Scientist: The target is an MbcA/ParS/Xre antitoxin family protein from Pseudomonadaceae: MLLALLWDKAWPSQGKPKWISTRRVRALAKAVNQSAIEIFGNQKETERWLKAPNKALGGNSPASLCKTEDGAIQVRRVLHAVKW

The starting nanobody, numbered sequentially like the target, is: QVQLQESGGGLVQAGGSLRLSCAASGNTSSIVIMGWYRQAPGKERELVASILLGGSTIYADSVKGRFTISRDNAKNTVYLQMNSLKPEDTAVYYCAAYDLRLSTGSGRDEGAYNYWGQGTQVTVSS

Here is the predicted structure of the unmutated complex.
């Protein structure tokens, strides 16, 4: 999964214990990917969207935001708003 | 840029049917909702029906059971089958598209839709 691959390259420097932060970020990234698949209908288009710079996210890609807990929460909120 | 072209409007007697089409062209890869709004004279534009790329649909209460939205993803085209038409359905019908690279608002929020067609007139006579 693309988010999991990007997540494995991330090296968090927060004050939290690394194992707690990594587990929560991975769970949120998985939820983001699942929500995007429900919207796009396939993994290929989901990955294209996750990787692309996004004007509505200040020029950040959704994938880059999913490297942090707060960023992944932001992306998830965007995806939930689409549905209403 | 994305361009939307509506077709299929016209004049029909009450109880009749029409099928609207909206073809999207251009950079459509992030268009995740397509749908129909309508505006009757002197009224605000209102959501009629929308369809997510994954197939989920939303309908206004006033059209439930009479209108069906569908999508042909290969053609980037949405259709609105309008049955049991009433004079109250008379309006200009607009196709609208939501680009997830440009918008983060609700799919019910008219302001979140980035692209609009020019509209097609539907007139239902008694």
């Amino acid at each position: 999964m693309l988010l999991a691959l990007l997540w494995d390259k991330a090296w968090p420097s927060q004050g939290k214990p690394k194992w707690i932060s990594t587990r929560r970020v991975r769970a949120l990234a998985k939820a983001v990917n699942q929500s995007a698949i429900e919207i796009f209908g396939n993994q290929k288009e989901t990955e294209r969207w996750l990787k692309a710079p996004n004007k509505a996210l200040g020029g950040n890609s959704p994938a880059s935001l999913c490297k942090t807990e707060d960023g992944a929460i932001q992306v998830r909120r965007v995806l939930h708003a689409v549905k209403w | 840029q994305v361009q939307l072209q509506e077709s299929g409007g016209g004049l029909v007697q009450a109880g009749g049917s029409l099928r609207l089409s909206c073809a999207a062209s251009g950079n459509t890869s992030s268009i995740v909702i397509m749908g129909w709004y309508r505006q009757a004279p002197g009224k605000e534009r209102e959501l009629v029906a929308s369809i997510l790329l994954g197939g989920s649909t939303i309908y206004a209460d006033s059209v439930k059971g009479r209108f069906t939205i569908s999508r042909d993803n290969a053609k980037n085209t949405v259709y609105l089958q309008m049955n049991s038409l009433k004079p109250e359905d008379t309006a200009v019908y607009y196709c609208a598209a939501y680009d997830l690279r440009l918008s983060t608002g609700s799919g019910r929020d008219e302001g979140a839709y980035n692209y609009w067609g020019q509209g097609t007139q539907v007139t239902v006579s008694s």

All structures here are modeled, so every effect on binding is a prediction rather than a measurement.

What does Y98E+T104R+S106I do in the nanobody's CDR3?

Colleague: Predicted affinity decreases sharply. In the parent sequence, Y98 rests against target V82, T104 meets target A56 and V78, and S106 grazes target A81. The candidate cannot be placed reliably, so its contacts are unknown. Putting charges beside nonpolar residues may be costly, but no single mutation can be blamed.

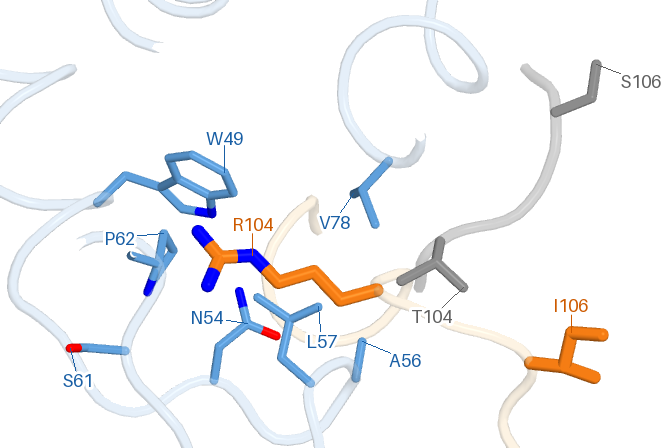
S106I and T104R are overlaid on the parent pose near target W49, A56 and V78, with old side chains gray, new ones orange and target residues blue. Each close-up shows one of several predicted models, with close polar atoms joined by dashes; a bond that most other predictions lack is treated as absent in the text.

Scientist: How does L53F+G107I+R108V fare?

Colleague: It is predicted to impair binding. Originally, L53 in CDR2 contacts target F40, while in CDR3, G107 makes a backbone hydrogen bond with target A81 and R108 lies against target W84. With no dependable pose for the candidate, the cause stays open.

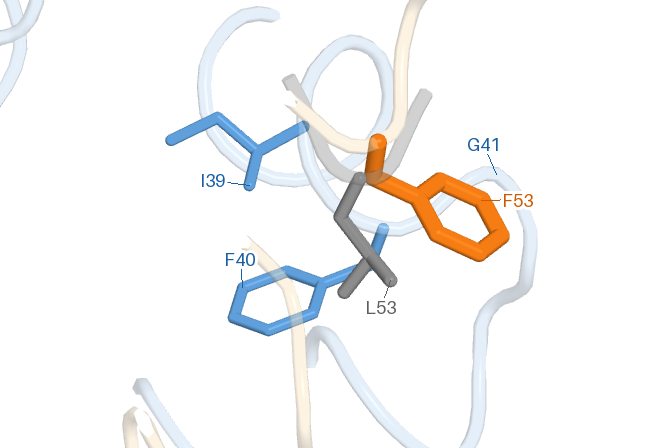
L53F is shown with target I39, F40 and G41.

Scientist: And L53V alone?

Colleague: Predicted affinity is about the same, so the parent sequence stays. Valine still reaches target F40, suggesting that this hydrophobic contact does not need the full length of leucine.

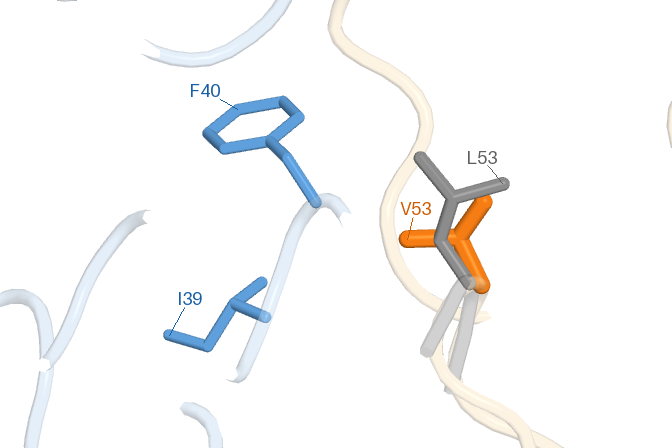
L53V appears beside target I39 and F40.

Scientist: What happens with I33F+G107V+R108S?

Colleague: This candidate is predicted to impair binding severely. It alters I33 in CDR1, which sits against target V82, along with the residues facing target A81 and W84. Phenylalanine might crowd the interface, but no trustworthy pose emerges, and the mutations' effects cannot be separated.

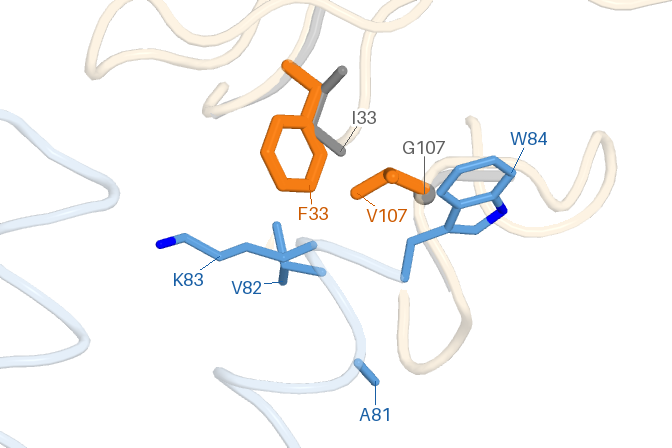
G107V and I33F are superimposed on the parent pose by target A81, V82, K83 and W84.

Scientist: What about R101G+L102I+R108N, all in CDR3?

Colleague: There is little change in predicted affinity, and the mutations are not kept. R101 forms backbone hydrogen bonds with target K55 and A56, whereas glycine keeps only the bond to A56. L102 leans on target K55, but isoleucine merely brushes A56. Asparagine at 108 still contacts target W84. Taken together, the original side chains seem replaceable.

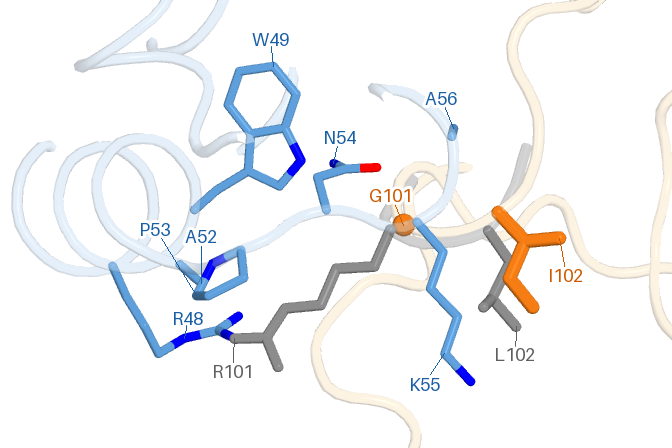
R101G and L102I are drawn with target residues including N54, K55 and A56.

Scientist: What does R101N do?

Colleague: It is predicted to improve binding and becomes part of the parent sequence. Asparagine preserves the backbone bonds with target K55 and A56, settles against target N54, and adds a hydrogen bond to the K55 backbone. Its short amide side chain probably suits the polar groups of this target loop better than the long, charged arginine does.

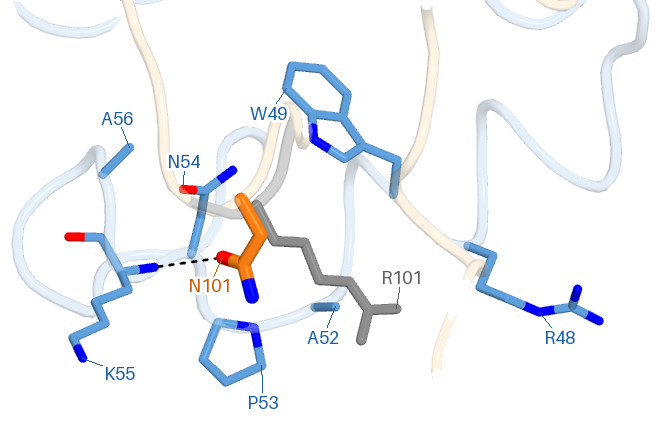
R101N is shown among target W49, N54, K55 and A56.

Scientist: On that parent sequence, how does S29P+V32T+S50T do?

Colleague: Predicted affinity decreases. In CDR1, V32 contacts target I39 and F40, but the more polar threonine keeps only F40. Proline at 29 trades a faint contact with target F40 for one with R48, and T50 in CDR2 just reaches target W84. Binder L100 gains contacts while Y98 and N101 lose some. Poorer hydrophobic packing at 32 may contribute, though it is not isolated.

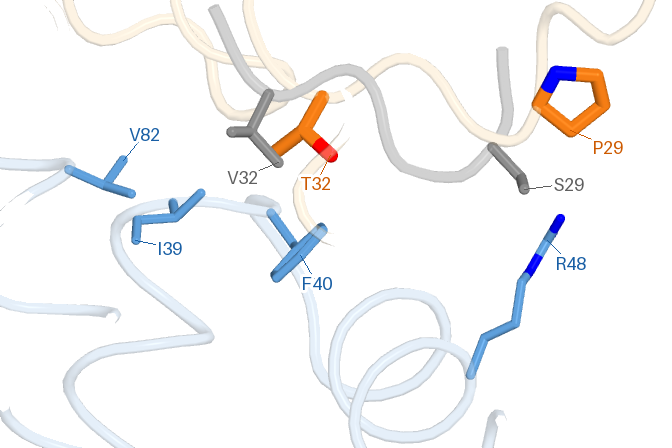
V32T and S29P appear with target I39, F40, R48 and V82.

Scientist: What is the effect of Y98T?

Colleague: It is predicted to impair binding. Tyrosine lies against target V82, while threonine makes no lasting target contact, presumably because it is too short. Binder T104 also loses target A56, and G107 loses its bond to target A81. New contacts from binder S29, S50 and N101 apparently do not compensate.

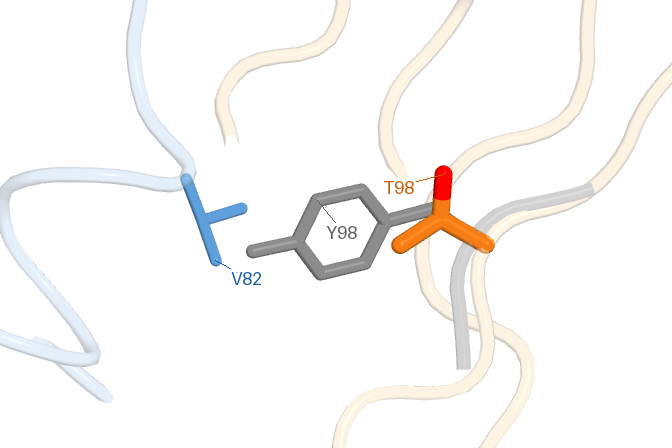
Y98T is drawn next to target V82.

Scientist: And T104G?

Colleague: Predicted affinity decreases. Threonine fits against target A56 and V78, whereas glycine only skims A56 and A81. Other contacts shift too, but a likely explanation is that removing the side chain leaves V78 less covered and makes CDR3 more flexible.

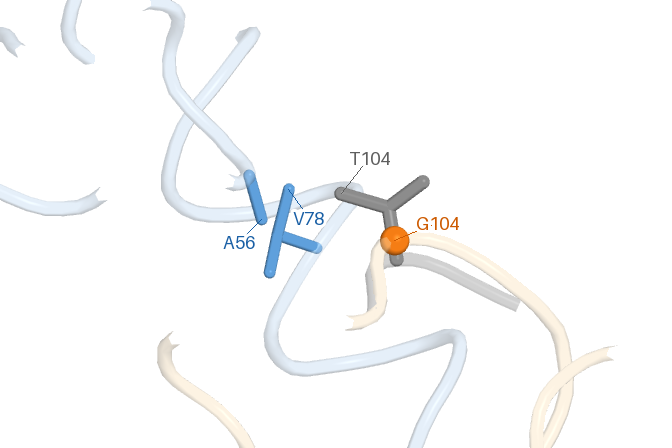
T104G is shown with target A56 and V78.

Scientist: How about I58L in CDR2?

Colleague: Predicted binding is essentially unchanged, so I58 remains. Leucine turns a marginal contact with target W84 into fuller packing, while binder L102 loses its contact with target K55. The changes may offset each other, or neither may matter much.

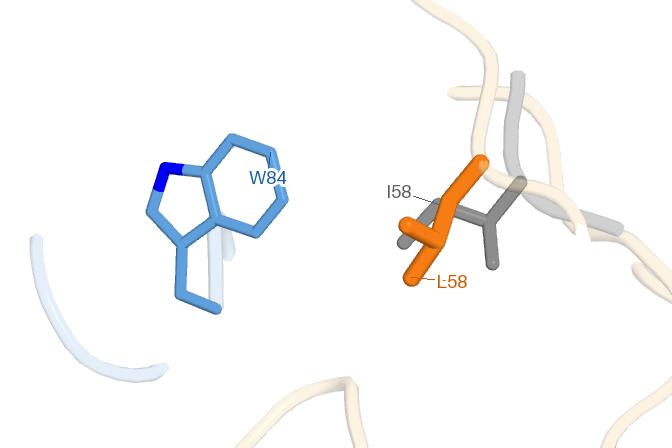
I58L appears beside target W84.

Scientist: What comes of L53A+G107Y+R108D?

Colleague: Predicted affinity increases greatly, and all three mutations join R101N in the parent sequence. Y107 retains glycine's backbone bond with target A81 and adds packing against target V82, K83 and W84. A53 still contacts target F40, while D108 gives up arginine's contact with W84 and has no steady partner. Binder S50 and S56 now also meet W84, with S56 forming a hydrogen bond. An aromatic ring covering surface that glycine cannot reach is a plausible source of the gain, although no candidate tests G107Y alone.

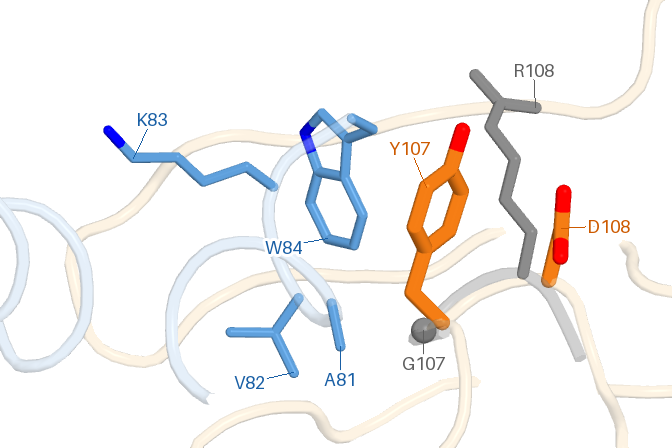
G107Y and R108D are shown with target A81, V82, K83 and W84.

Scientist: From there, what does V32F+L52F+S106M do?

Colleague: It is predicted to impair binding substantially. In the parent sequence, V32 contacts target I39 and F40, L52 in CDR2 bridges target I39 and W84, and S106 lightly touches target A81. Larger side chains may not fit these occupied spaces, but the candidate's placement is too uncertain to show that.

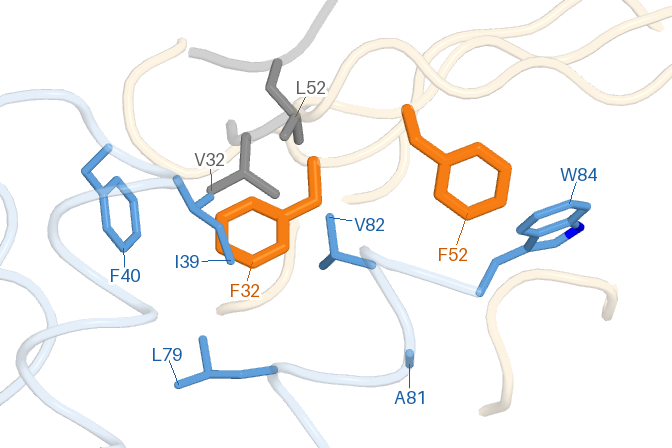
V32F and L52F are drawn among target I39, F40, V82 and W84.

Scientist: How does I51F+G54Y+G105K compare?

Colleague: Predicted affinity decreases steeply. G54 in CDR2 has a backbone hydrogen bond with target I39, which tyrosine exchanges for packing against E38 and I39. Position 51 loses its slight contact with target W84, and position 105 in CDR3 still only grazes target A81. Binder I33 and S50 also lose W84, while A53 moves from target F40 to I39. This suggests a disturbed CDR2 fit, without singling out one mutation.

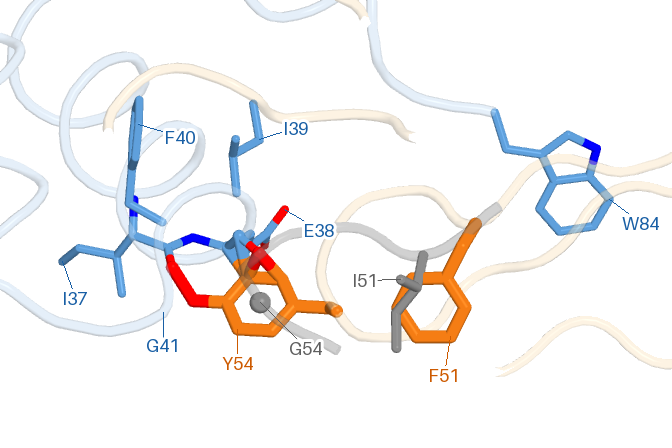
G54Y and I51F appear with target E38, I39, F40 and W84.

Scientist: What about L102I by itself?

Colleague: Predicted affinity holds roughly steady, and leucine is retained. Its contact with target K55 gives way to a glancing one with A56, and binder L100 loses its backbone hydrogen bond to target N54. Neither lost interaction seems essential here.

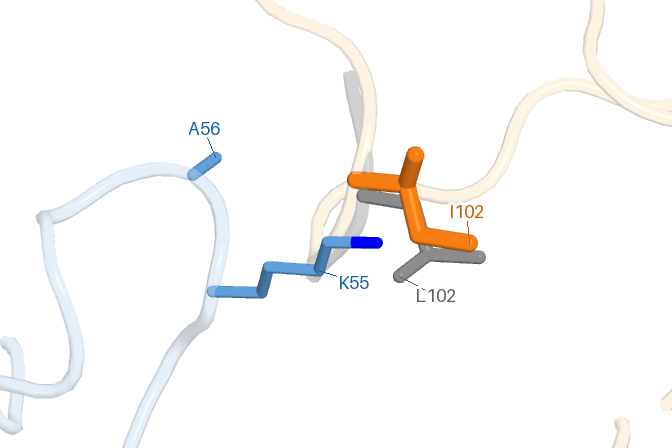
L102I is shown beside target K55 and A56.

Scientist: And L100Y in CDR3?

Colleague: Predicted affinity decreases dramatically. Leucine nestles among target F40, W49, V78 and V82, with its backbone bonded to target N54. The tyrosine candidate has no reliable binding pose. That hydrophobic pocket probably cannot accommodate a larger, rigid ring with a polar hydroxyl.

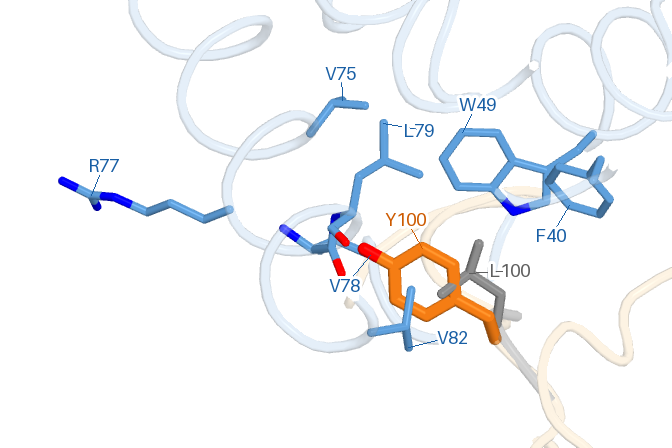
L100Y is overlaid on the parent pose among target F40, W49, V78 and V82.

Scientist: What does G54Y do on its own?

Colleague: It is predicted to impair binding, though less than it does combined with I51F+G105K. The backbone bond to target I39 again disappears, and tyrosine now lies against target F40 and G41. Binder S50, A53 and Y107 lose contacts with target W84, F40 and V82, respectively. Glycine may permit a close backbone approach that a bulky residue prevents.

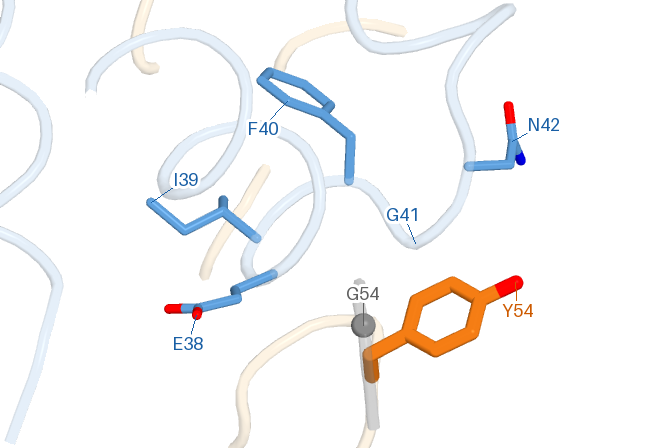
G54Y is drawn with target E38, I39, F40, G41 and N42.

Scientist: How does N101Y fare?

Colleague: This mutation is predicted to impair binding strongly. In the parent sequence, N101 hydrogen-bonds to target W49 and N54, fits against N54, and pairs its backbone with target K55 and A56. The candidate's contacts cannot be assigned with confidence. Since both arginine and glycine allow a pose here, losing the amide is probably only part of the problem, and the rigid ring may also fit poorly.

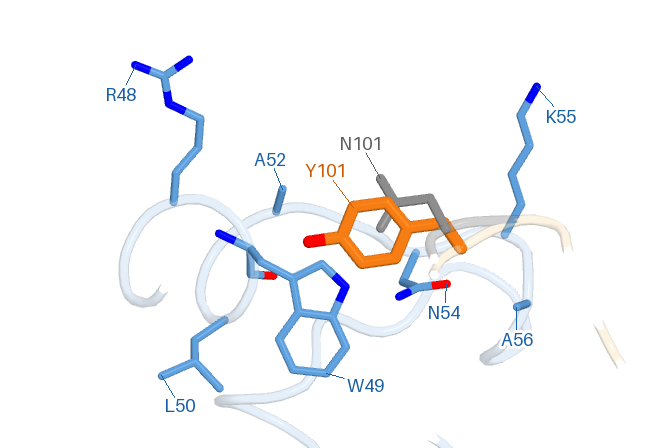
N101Y is superimposed on the parent pose near target W49, N54, K55 and A56.

Scientist: Which design is best overall?

Colleague: It carries L53A+R101N+G107Y+R108D, with much higher predicted affinity than the starting nanobody and a confidently modeled interface: QVQLQESGGGLVQAGGSLRLSCAASGNTSSIVIMGWYRQAPGKERELVASILAGGSTIYADSVKGRFTISRDNAKNTVYLQMNSLKPEDTAVYYCAAYDLNLSTGSYDDEGAYNYWGQGTQVTVSS

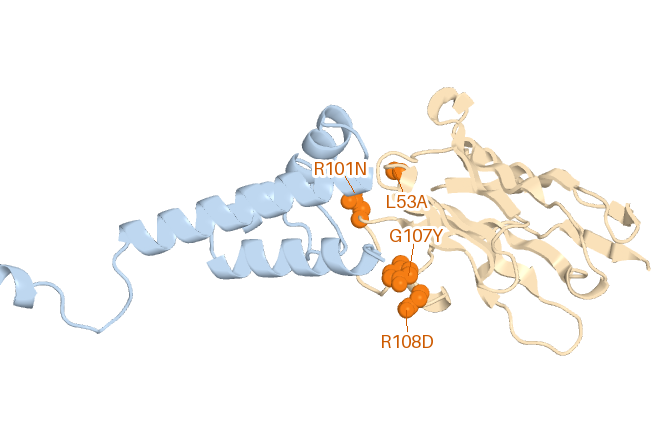
The final complex shows the target in pale blue and the binder in pale orange, with the side chains of L53A+R101N+G107Y+R108D as orange spheres.

Scientist: So what does this target want from a binder?

Colleague: The predictions favor closely fitted hydrophobic packing alongside hydrogen bonds to the target's backbone. In CDR3, that means leucine at 100 for the pocket of target F40, W49, V78 and V82, and asparagine at 101 for target W49 and the N54 to A56 loop. Binder Y98 supplies the reach to target V82, and T104 covers V78. Tyrosine at 107, in the company of A53 and D108, extends the interface across target V82, K83 and W84.

In CDR1 and CDR2, the favored design keeps aliphatic V32, I33 and L52 against the surface formed by target I39, F40, V82 and W84, with glycine at 54 for the backbone bond to I39. Binder positions 53, 58 and 102 accept some other aliphatic residues, and 108 does not need arginine.

The predictions argue against tyrosine at binder positions 54, 100 or 101, and against trimming 98 or 104. Charges at 98 and 104 and phenylalanine at 32, 33 or 51 to 53 also look unfavorable, though that evidence comes only from combined mutations. Extra bulk appears most useful where it reaches uncovered target surface while leaving the backbone hydrogen bonds intact.